Engineer: The target is the glycerol uptake operon antiterminator regulatory protein of Staphylococcus aureus. The site covers several largely hydrophobic strands and the helices and loops beside them.

Target sequence: MNNNILPAIRNIKDLEKLIKTDYKMCVLLDMHIGHIKSIMELLKQNHIECFIHIDLIKGLSHDEFASEFIIQQYKPKGIVSTKSKVIKKRNH

Starting minibinder, 81 residues: MNEKFIIQNLSDDAELEDEDLDLELEFFIMFDEGETYPGLAVRRGNRAIAIVGDPDATEAELEEMEEEVLARFEAYEASLQ

In silico complex, binder last:
Amino acid sequence: MNNNILPAIRNIKDLEKLIKTDYKMCVLLDMHIGHIKSIMELLKQNHIECFIHIDLIKGLSHDEFASEFIIQQYKPKGIVSTKSKVIKKRNH
Amino acid sequence: MNEKFIIQNLSDDAELEDEDLDLELEFFIMFDEGETYPGLAVRRGNRAIAIVGDPDATEAELEEMEEEVLARFEAYEASLQ
């Protein structure tokens, strides 16, 4: 079994810790919509990819249209939600 | 090739005892080299296990993944005792 560690960050302090490590992927949890751009820019500068947990972004609707916006604006490694409709795309 | 991830918060380096919290199923997609991969995670507090499926996973295969990720999470928690 291959178990990869995926660090999760909740704020800038956690991001500063992450940058000092060798990790190249993370999960963004518990973020305010107004901070995402700055965090994504810092991650890109440090060659770190991230998953964005849609449900935990404050100030954002947590639906499939919000996930599409986030994907197009920030091009994350992926997105996460407890709501399958946010994640699953319709094949219609 | 089902990749597995153990998700670990950087804001708290100590493991937490999460046994009283509810399990939560999380859905995700991963973008890699032009492909979109479905995935599932199970979380209890600060502990989570995620697995990634094939780009063409069927609904039945995704249901099997739900059972797999739960089993892996239970094994992970058992390994911490």

How do the two meet?

Analyst: Nothing here comes from an assay; all structures and effects on binding are a model's predictions. The binder's first strand pairs with the backbone of target N4, L6 and A8, and its second with target K77, I79 and S81. Each step is compared with the baseline, the best design so far.

Engineer: What does E24D+E26N do to the starting design?

Analyst: Predicted affinity is much lower. Binder E24 only grazes target T82, and D24 has no stable contact. Binder N26 keeps the hydrogen bond to target H53 and the contact with V80, while binder M30 loses target K77. Removing the charge at 26 may matter, but these modest changes hardly explain so large a drop.

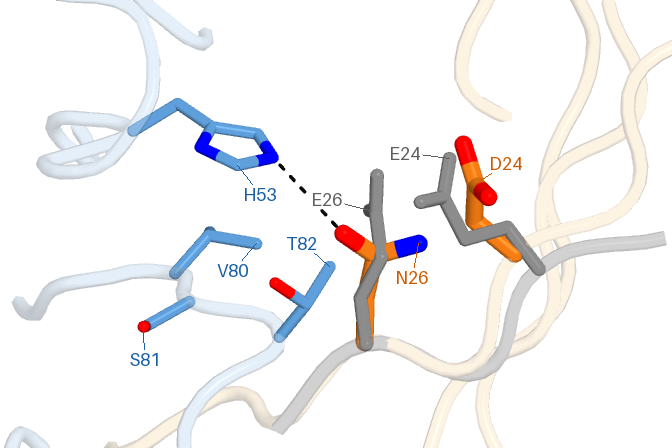
E24D+E26N beside target H53, V80 and T82, with old side chains gray, new ones orange and target residues blue. Throughout, dashed lines are the polar contacts of just the one model drawn; the text goes by what most predictions agree on, which may be fewer bonds.

Engineer: And I6W+E26N?

Analyst: That design is predicted to bind more weakly. Binder W6 retains the backbone hydrogen bonds to target N4 and L6 but, despite its bulk, loses isoleucine's packing against target N3 and I5. Binder N26 trades target H53 and V80 for T82. Either loss could contribute.

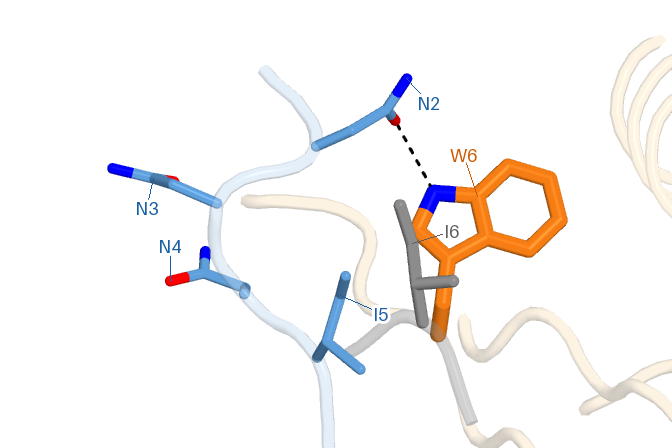
I6W beside target N3, N4 and I5.

Engineer: How does L25Q+M30I fare?

Analyst: It is far less likely to bind, by the model. In the baseline, binder L25 brushes target T82, and binder M30 lies against target F51 and K77. The mutations make one polar and the other beta-branched, but the model cannot place this variant reliably, so the cause stays open.

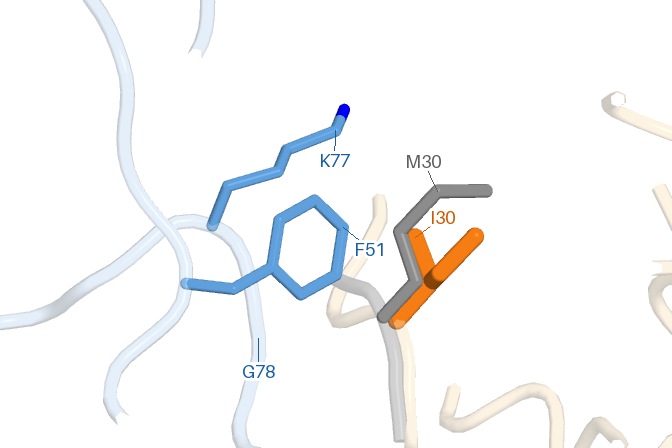
M30I with target F51, K77 and G78.

Engineer: What about I6M+E26S?

Analyst: The pair is predicted to be harmless, with no gain either. Binder M6 preserves the strand pairing and still touches target I5, though not N3. Binder S26 leaves target H53 and V80 for T82, which suggests that the H53 hydrogen bond is dispensable.

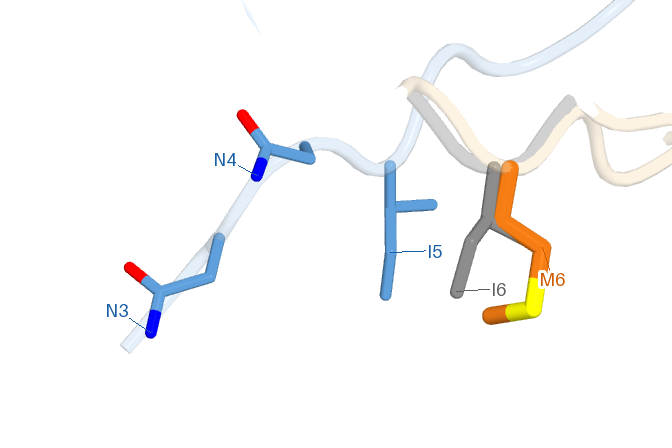
I6M next to target N3, N4 and I5.

Engineer: What comes of Q8F+S11E?

Analyst: Predicted affinity is about the same. Binder F8 keeps the backbone bonds to target L6 and A8 and adds packing against I5. Binder S11's hydrogen bond to target D14 gives way to E11's negative charge near that aspartate. Added packing and repulsion may offset each other.

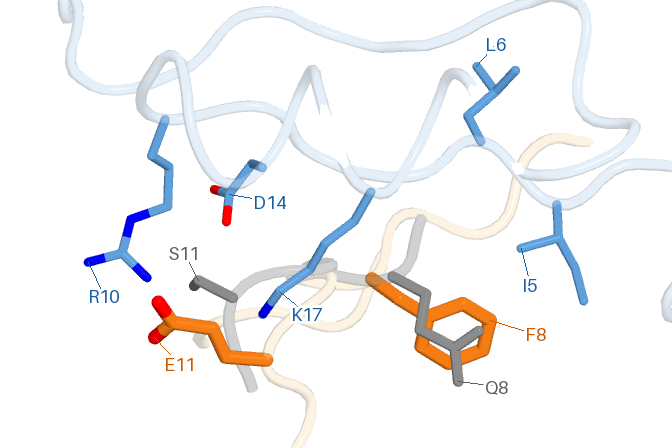
Q8F+S11E with target I5, L6 and D14.

Engineer: And the step with E26F+F31M?

Analyst: It is predicted to be harmful. Binder F26 rests against target H53, V80 and T82 without glutamate's hydrogen bond. Binder M31 keeps the ring's partners, target I71 and G78, and adds P76, but retains only part of the hydrogen bonding to K77. A flexible chain may fill this spot less well than a ring, though neither mutation is isolated.

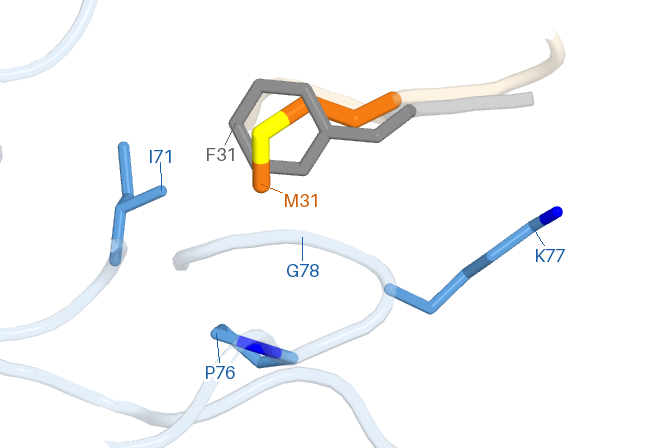
F31M among target I71, P76, K77 and G78.

Engineer: What happens with E26N+F31I?

Analyst: Predicted affinity is far lower. Binder N26 exchanges target H53 and V80 for T82. Binder I31 stays against target I71 and G78 and reaches P76 and R90, but binder F27 loses target T82 and S84. The second strand may sit less well overall, despite the new contacts.

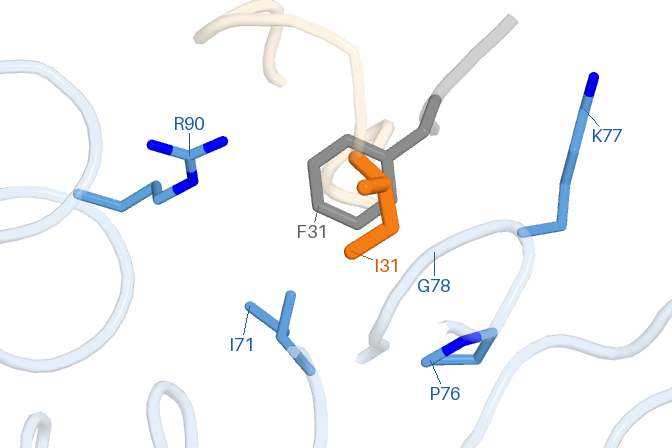
F31I with target I71, P76, K77, G78 and R90.

Engineer: How about I7V+S11R?

Analyst: By the model, this variant is less likely to bind. Binder V7 keeps target L6 and adds V27, whereas binder R11 loses serine's hydrogen bond to target D14 and finds no lasting partner. An opposite charge nearby does not guarantee a salt bridge, and the lost bond may be part of the cost.

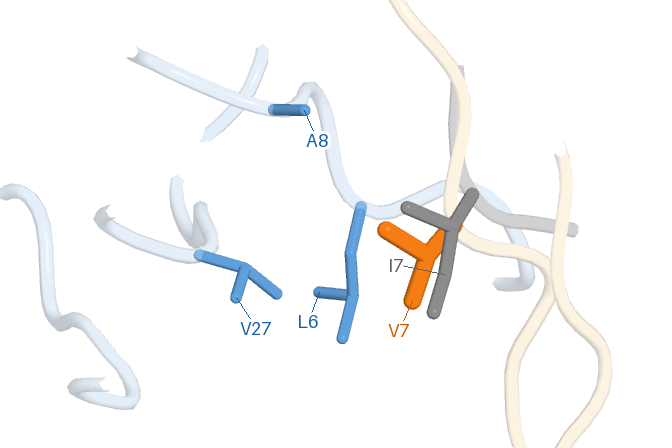
I7V near target L6, A8 and V27.

Engineer: What does N9I+F28D give?

Analyst: It is predicted to be very harmful. Binder N9 originally just skims target A8 and R10, while binder F28 sits against target F51 and V80. No dependable bound arrangement emerges for the variant. Burying aspartate's charge on that hydrophobic patch is a plausible cause, although N9I may contribute.

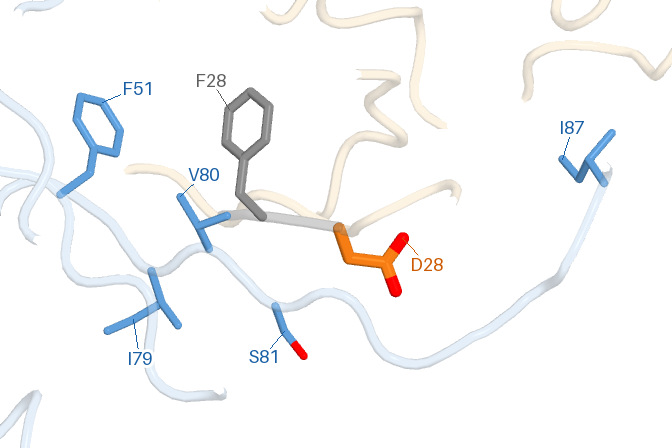
F28D with target F51, I79 and V80.

Engineer: And Q8Y+S11I?

Analyst: The design is predicted to bind about as tightly as the baseline. Binder Y8 loses the backbone bonds to target L6 and A8. Binder I11 replaces a hydrogen bond with packing against target D14 and K17, and binder E59 gains a salt bridge to target K88. These gains may compensate for a looser first strand.

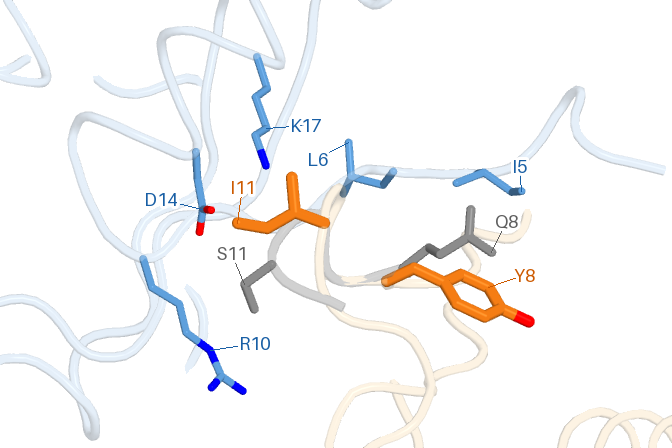
Q8Y+S11I beside target L6, D14 and K17.

Engineer: Where does L10F+E24M land?

Analyst: Its predicted affinity is much lower. In the baseline, binder L10 nestles among target P7, I9 and L18, and binder E24 has only a glancing contact with target T82. One mutation enlarges a hydrophobic side chain and the other removes a charge. Without a trustworthy model of the complex, neither can be blamed.

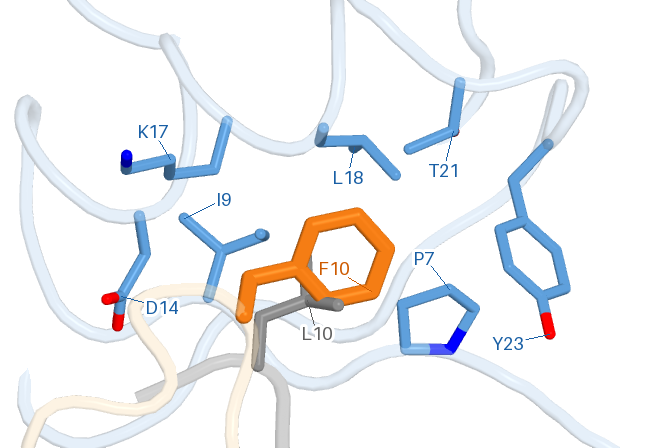
L10F with target P7, I9, L18 and Y23.

Engineer: What is the effect of L25N+F28M?

Analyst: The variant is predicted to bind more weakly. Binder position 25 remains marginal to target T82, and binder M28 touches target F51 and V80 as the ring did. Binder F27 loses target S84. Methionine may cover the patch less fully, or asparagine may suit the strand poorly.

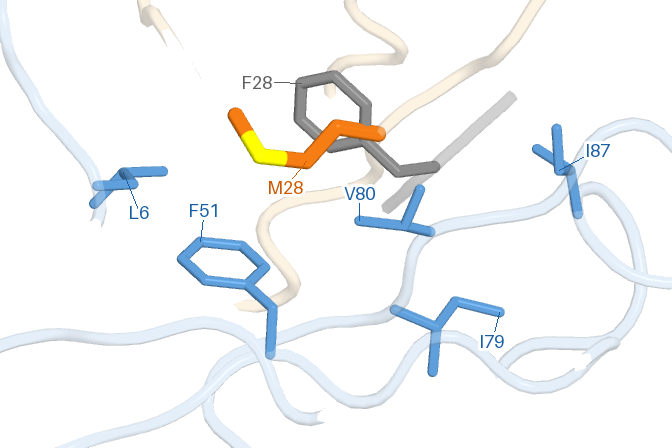
F28M beside target L6, F51 and V80.

Engineer: How does I7F+F31E do?

Analyst: It is less likely to bind, according to the model. Binder F7 reaches beyond target L6 to V27 and V80, but the binder shifts. Its E31 leaves target I71 and G78 and pairs with I79 instead of K77, while binder I29 takes over target S81 from binder F27. The second strand has slipped in register, perhaps because a charge suits the ring's former site poorly.

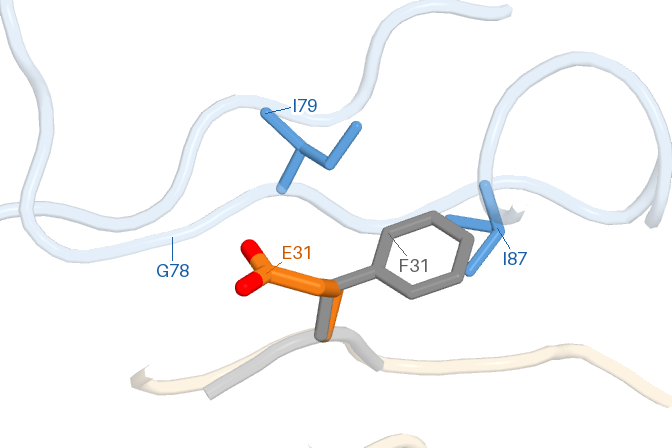
F31E with target G78, I79 and I87, the old binder overlaid on the new pose.

Engineer: And I7F+F31V?

Analyst: Predicted affinity is lower here too. Binder F7 makes the same added contacts, and binder V31 also abandons target I71, G78 and K77 for I79. Valine is uncharged, so charge alone cannot explain both steps. Losing the ring at 31 could, as could the shared I7F.

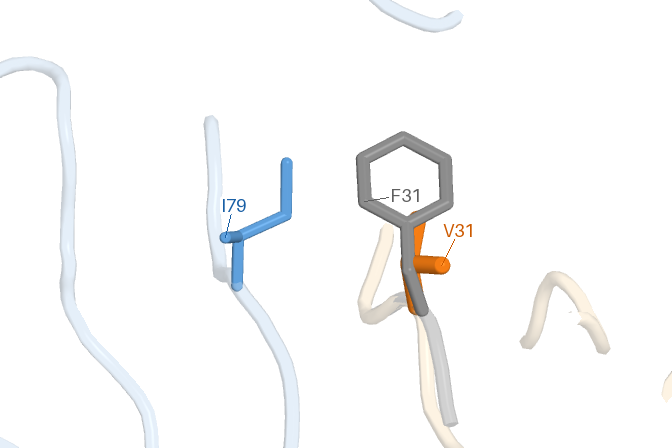
F31V with target I79, the old binder superimposed on the new pose.

Engineer: What about I6A+R72Y?

Analyst: These are predicted to be harmless, leaving the baseline as it is. Binder A6 gives up packing against target N3 and I5 but keeps the backbone bonds to N4 and L6, suggesting that the backbone matters most here. Binder position 72, in the helix, has no persistent target contact with either side chain.

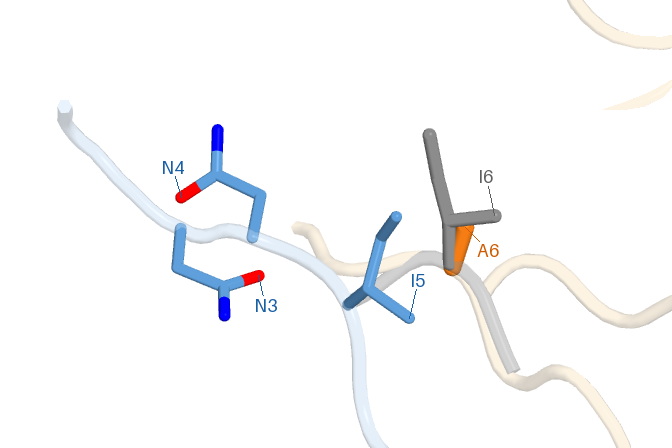
I6A near target N3, N4 and I5.

Engineer: What follows from F5Q+E26I?

Analyst: The model makes binding far less likely. Binder F5 normally lies against target N4, L6 and M25, and binder E26 hydrogen-bonds to target H53. The variant's placement is too uncertain to read contacts from. Glutamine would plausibly cover the ring's mostly nonpolar patch poorly, but its effect cannot be separated from that of E26I.

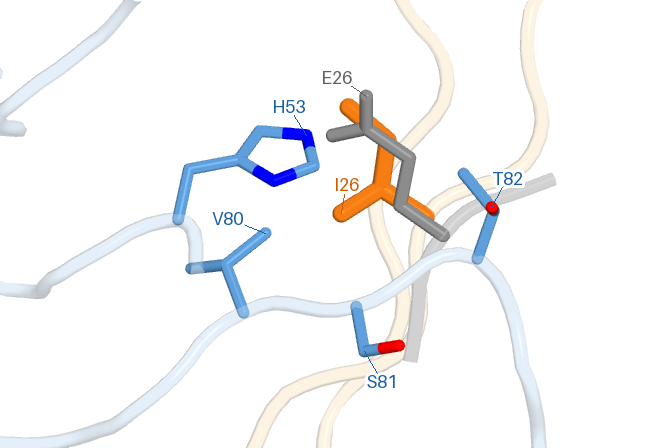
E26I with target H53, V80 and T82.

Engineer: How does K4V+L10F compare?

Analyst: It is predicted to bind much more tightly, and becomes the baseline. Binder F10 keeps leucine's contacts with target P7, I9 and L18, extends to D14, K17 and Y23, and makes a backbone hydrogen bond with K17. Binder V4 stays paired with target N4, and binder F5 gains target F51. The ring may fill the space between strand and helix better, while valine favors strand geometry. Neither earns sole credit, and L10F alongside E24M has the opposite predicted outcome.

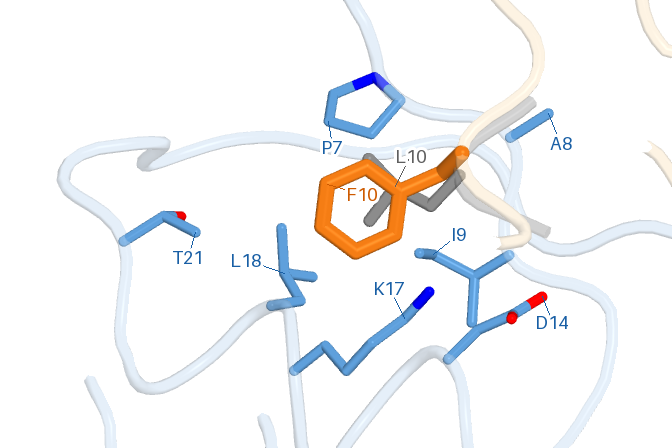
L10F among target P7, I9, D14, K17 and L18.

Engineer: With K4V+L10F carried forward, what does I7V+Q8E do?

Analyst: Predicted affinity is higher, so both mutations are kept. Binder I7 touches target L6 and V27 in this baseline, and the valine adds target A8. Binder E8 retains glutamine's contact with target I5 and backbone bonds to L6 and A8, so the contacts reveal no role for its charge. Valine may fit more snugly, but I7V+S11R is predicted to be harmful on the starting design, so its partner or background seems to matter.

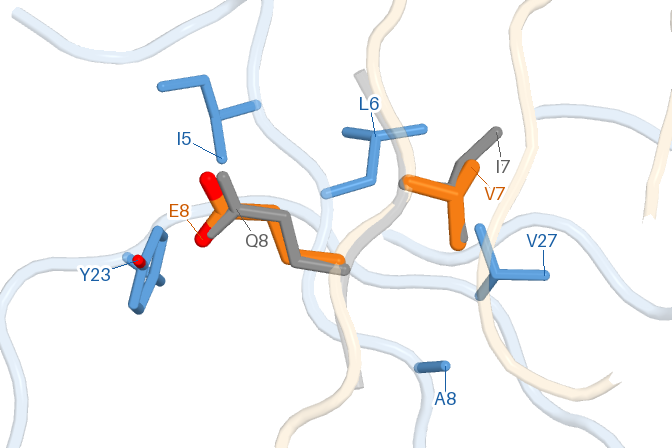
I7V+Q8E with target I5, L6, A8 and V27.

Engineer: Which design is best overall?

Analyst: The one carrying K4V+I7V+Q8E+L10F. Its predicted affinity is far higher than the starting design's, and its interface is modelled with confidence.

Final sequence: MNEVFIVENFSDDAELEDEDLDLELEFFIMFDEGETYPGLAVRRGNRAIAIVGDPDATEAELEEMEEEVLARFEAYEASLQ

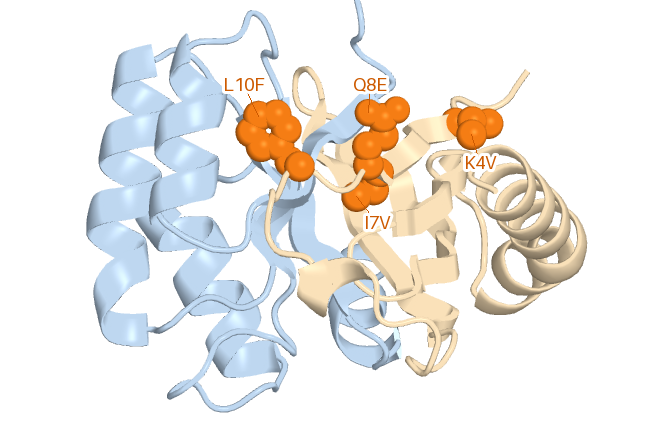
The whole final complex, with the target pale blue, the binder pale orange and side chains that differ from the start as orange spheres.

Engineer: What does this target want from a binder?

Analyst: The predictions favor two strands that pair with the target's backbone, supported by hydrophobic side chains. On the first, they favor binder F5 against target L6 and F51, with valine at binder positions 4 and 7. Positions 6 and 8 on the binder tolerate more variety. In the following loop, they favor binder F10 between target P7, I9 and L18, at least together with K4V.

On the second strand, they favor keeping binder F28 against target F51 and V80, binder M30 against target F51, and binder F31 against target I71 and G78, with binder F27 and I29 holding the register. Polar contacts line the edge of the final model: binder S11 hydrogen-bonds to target D14, and binder D12, D13, D32 and E59 meet target K17, K13, K77 and K88, respectively.

The predictions argue against polar replacements at binder positions 5, 25 and 28, losing the ring at 31, asparagine at 26, and casual changes to E24, despite its slight contact. Every step pairs two mutations, so these preferences remain inferences about combinations.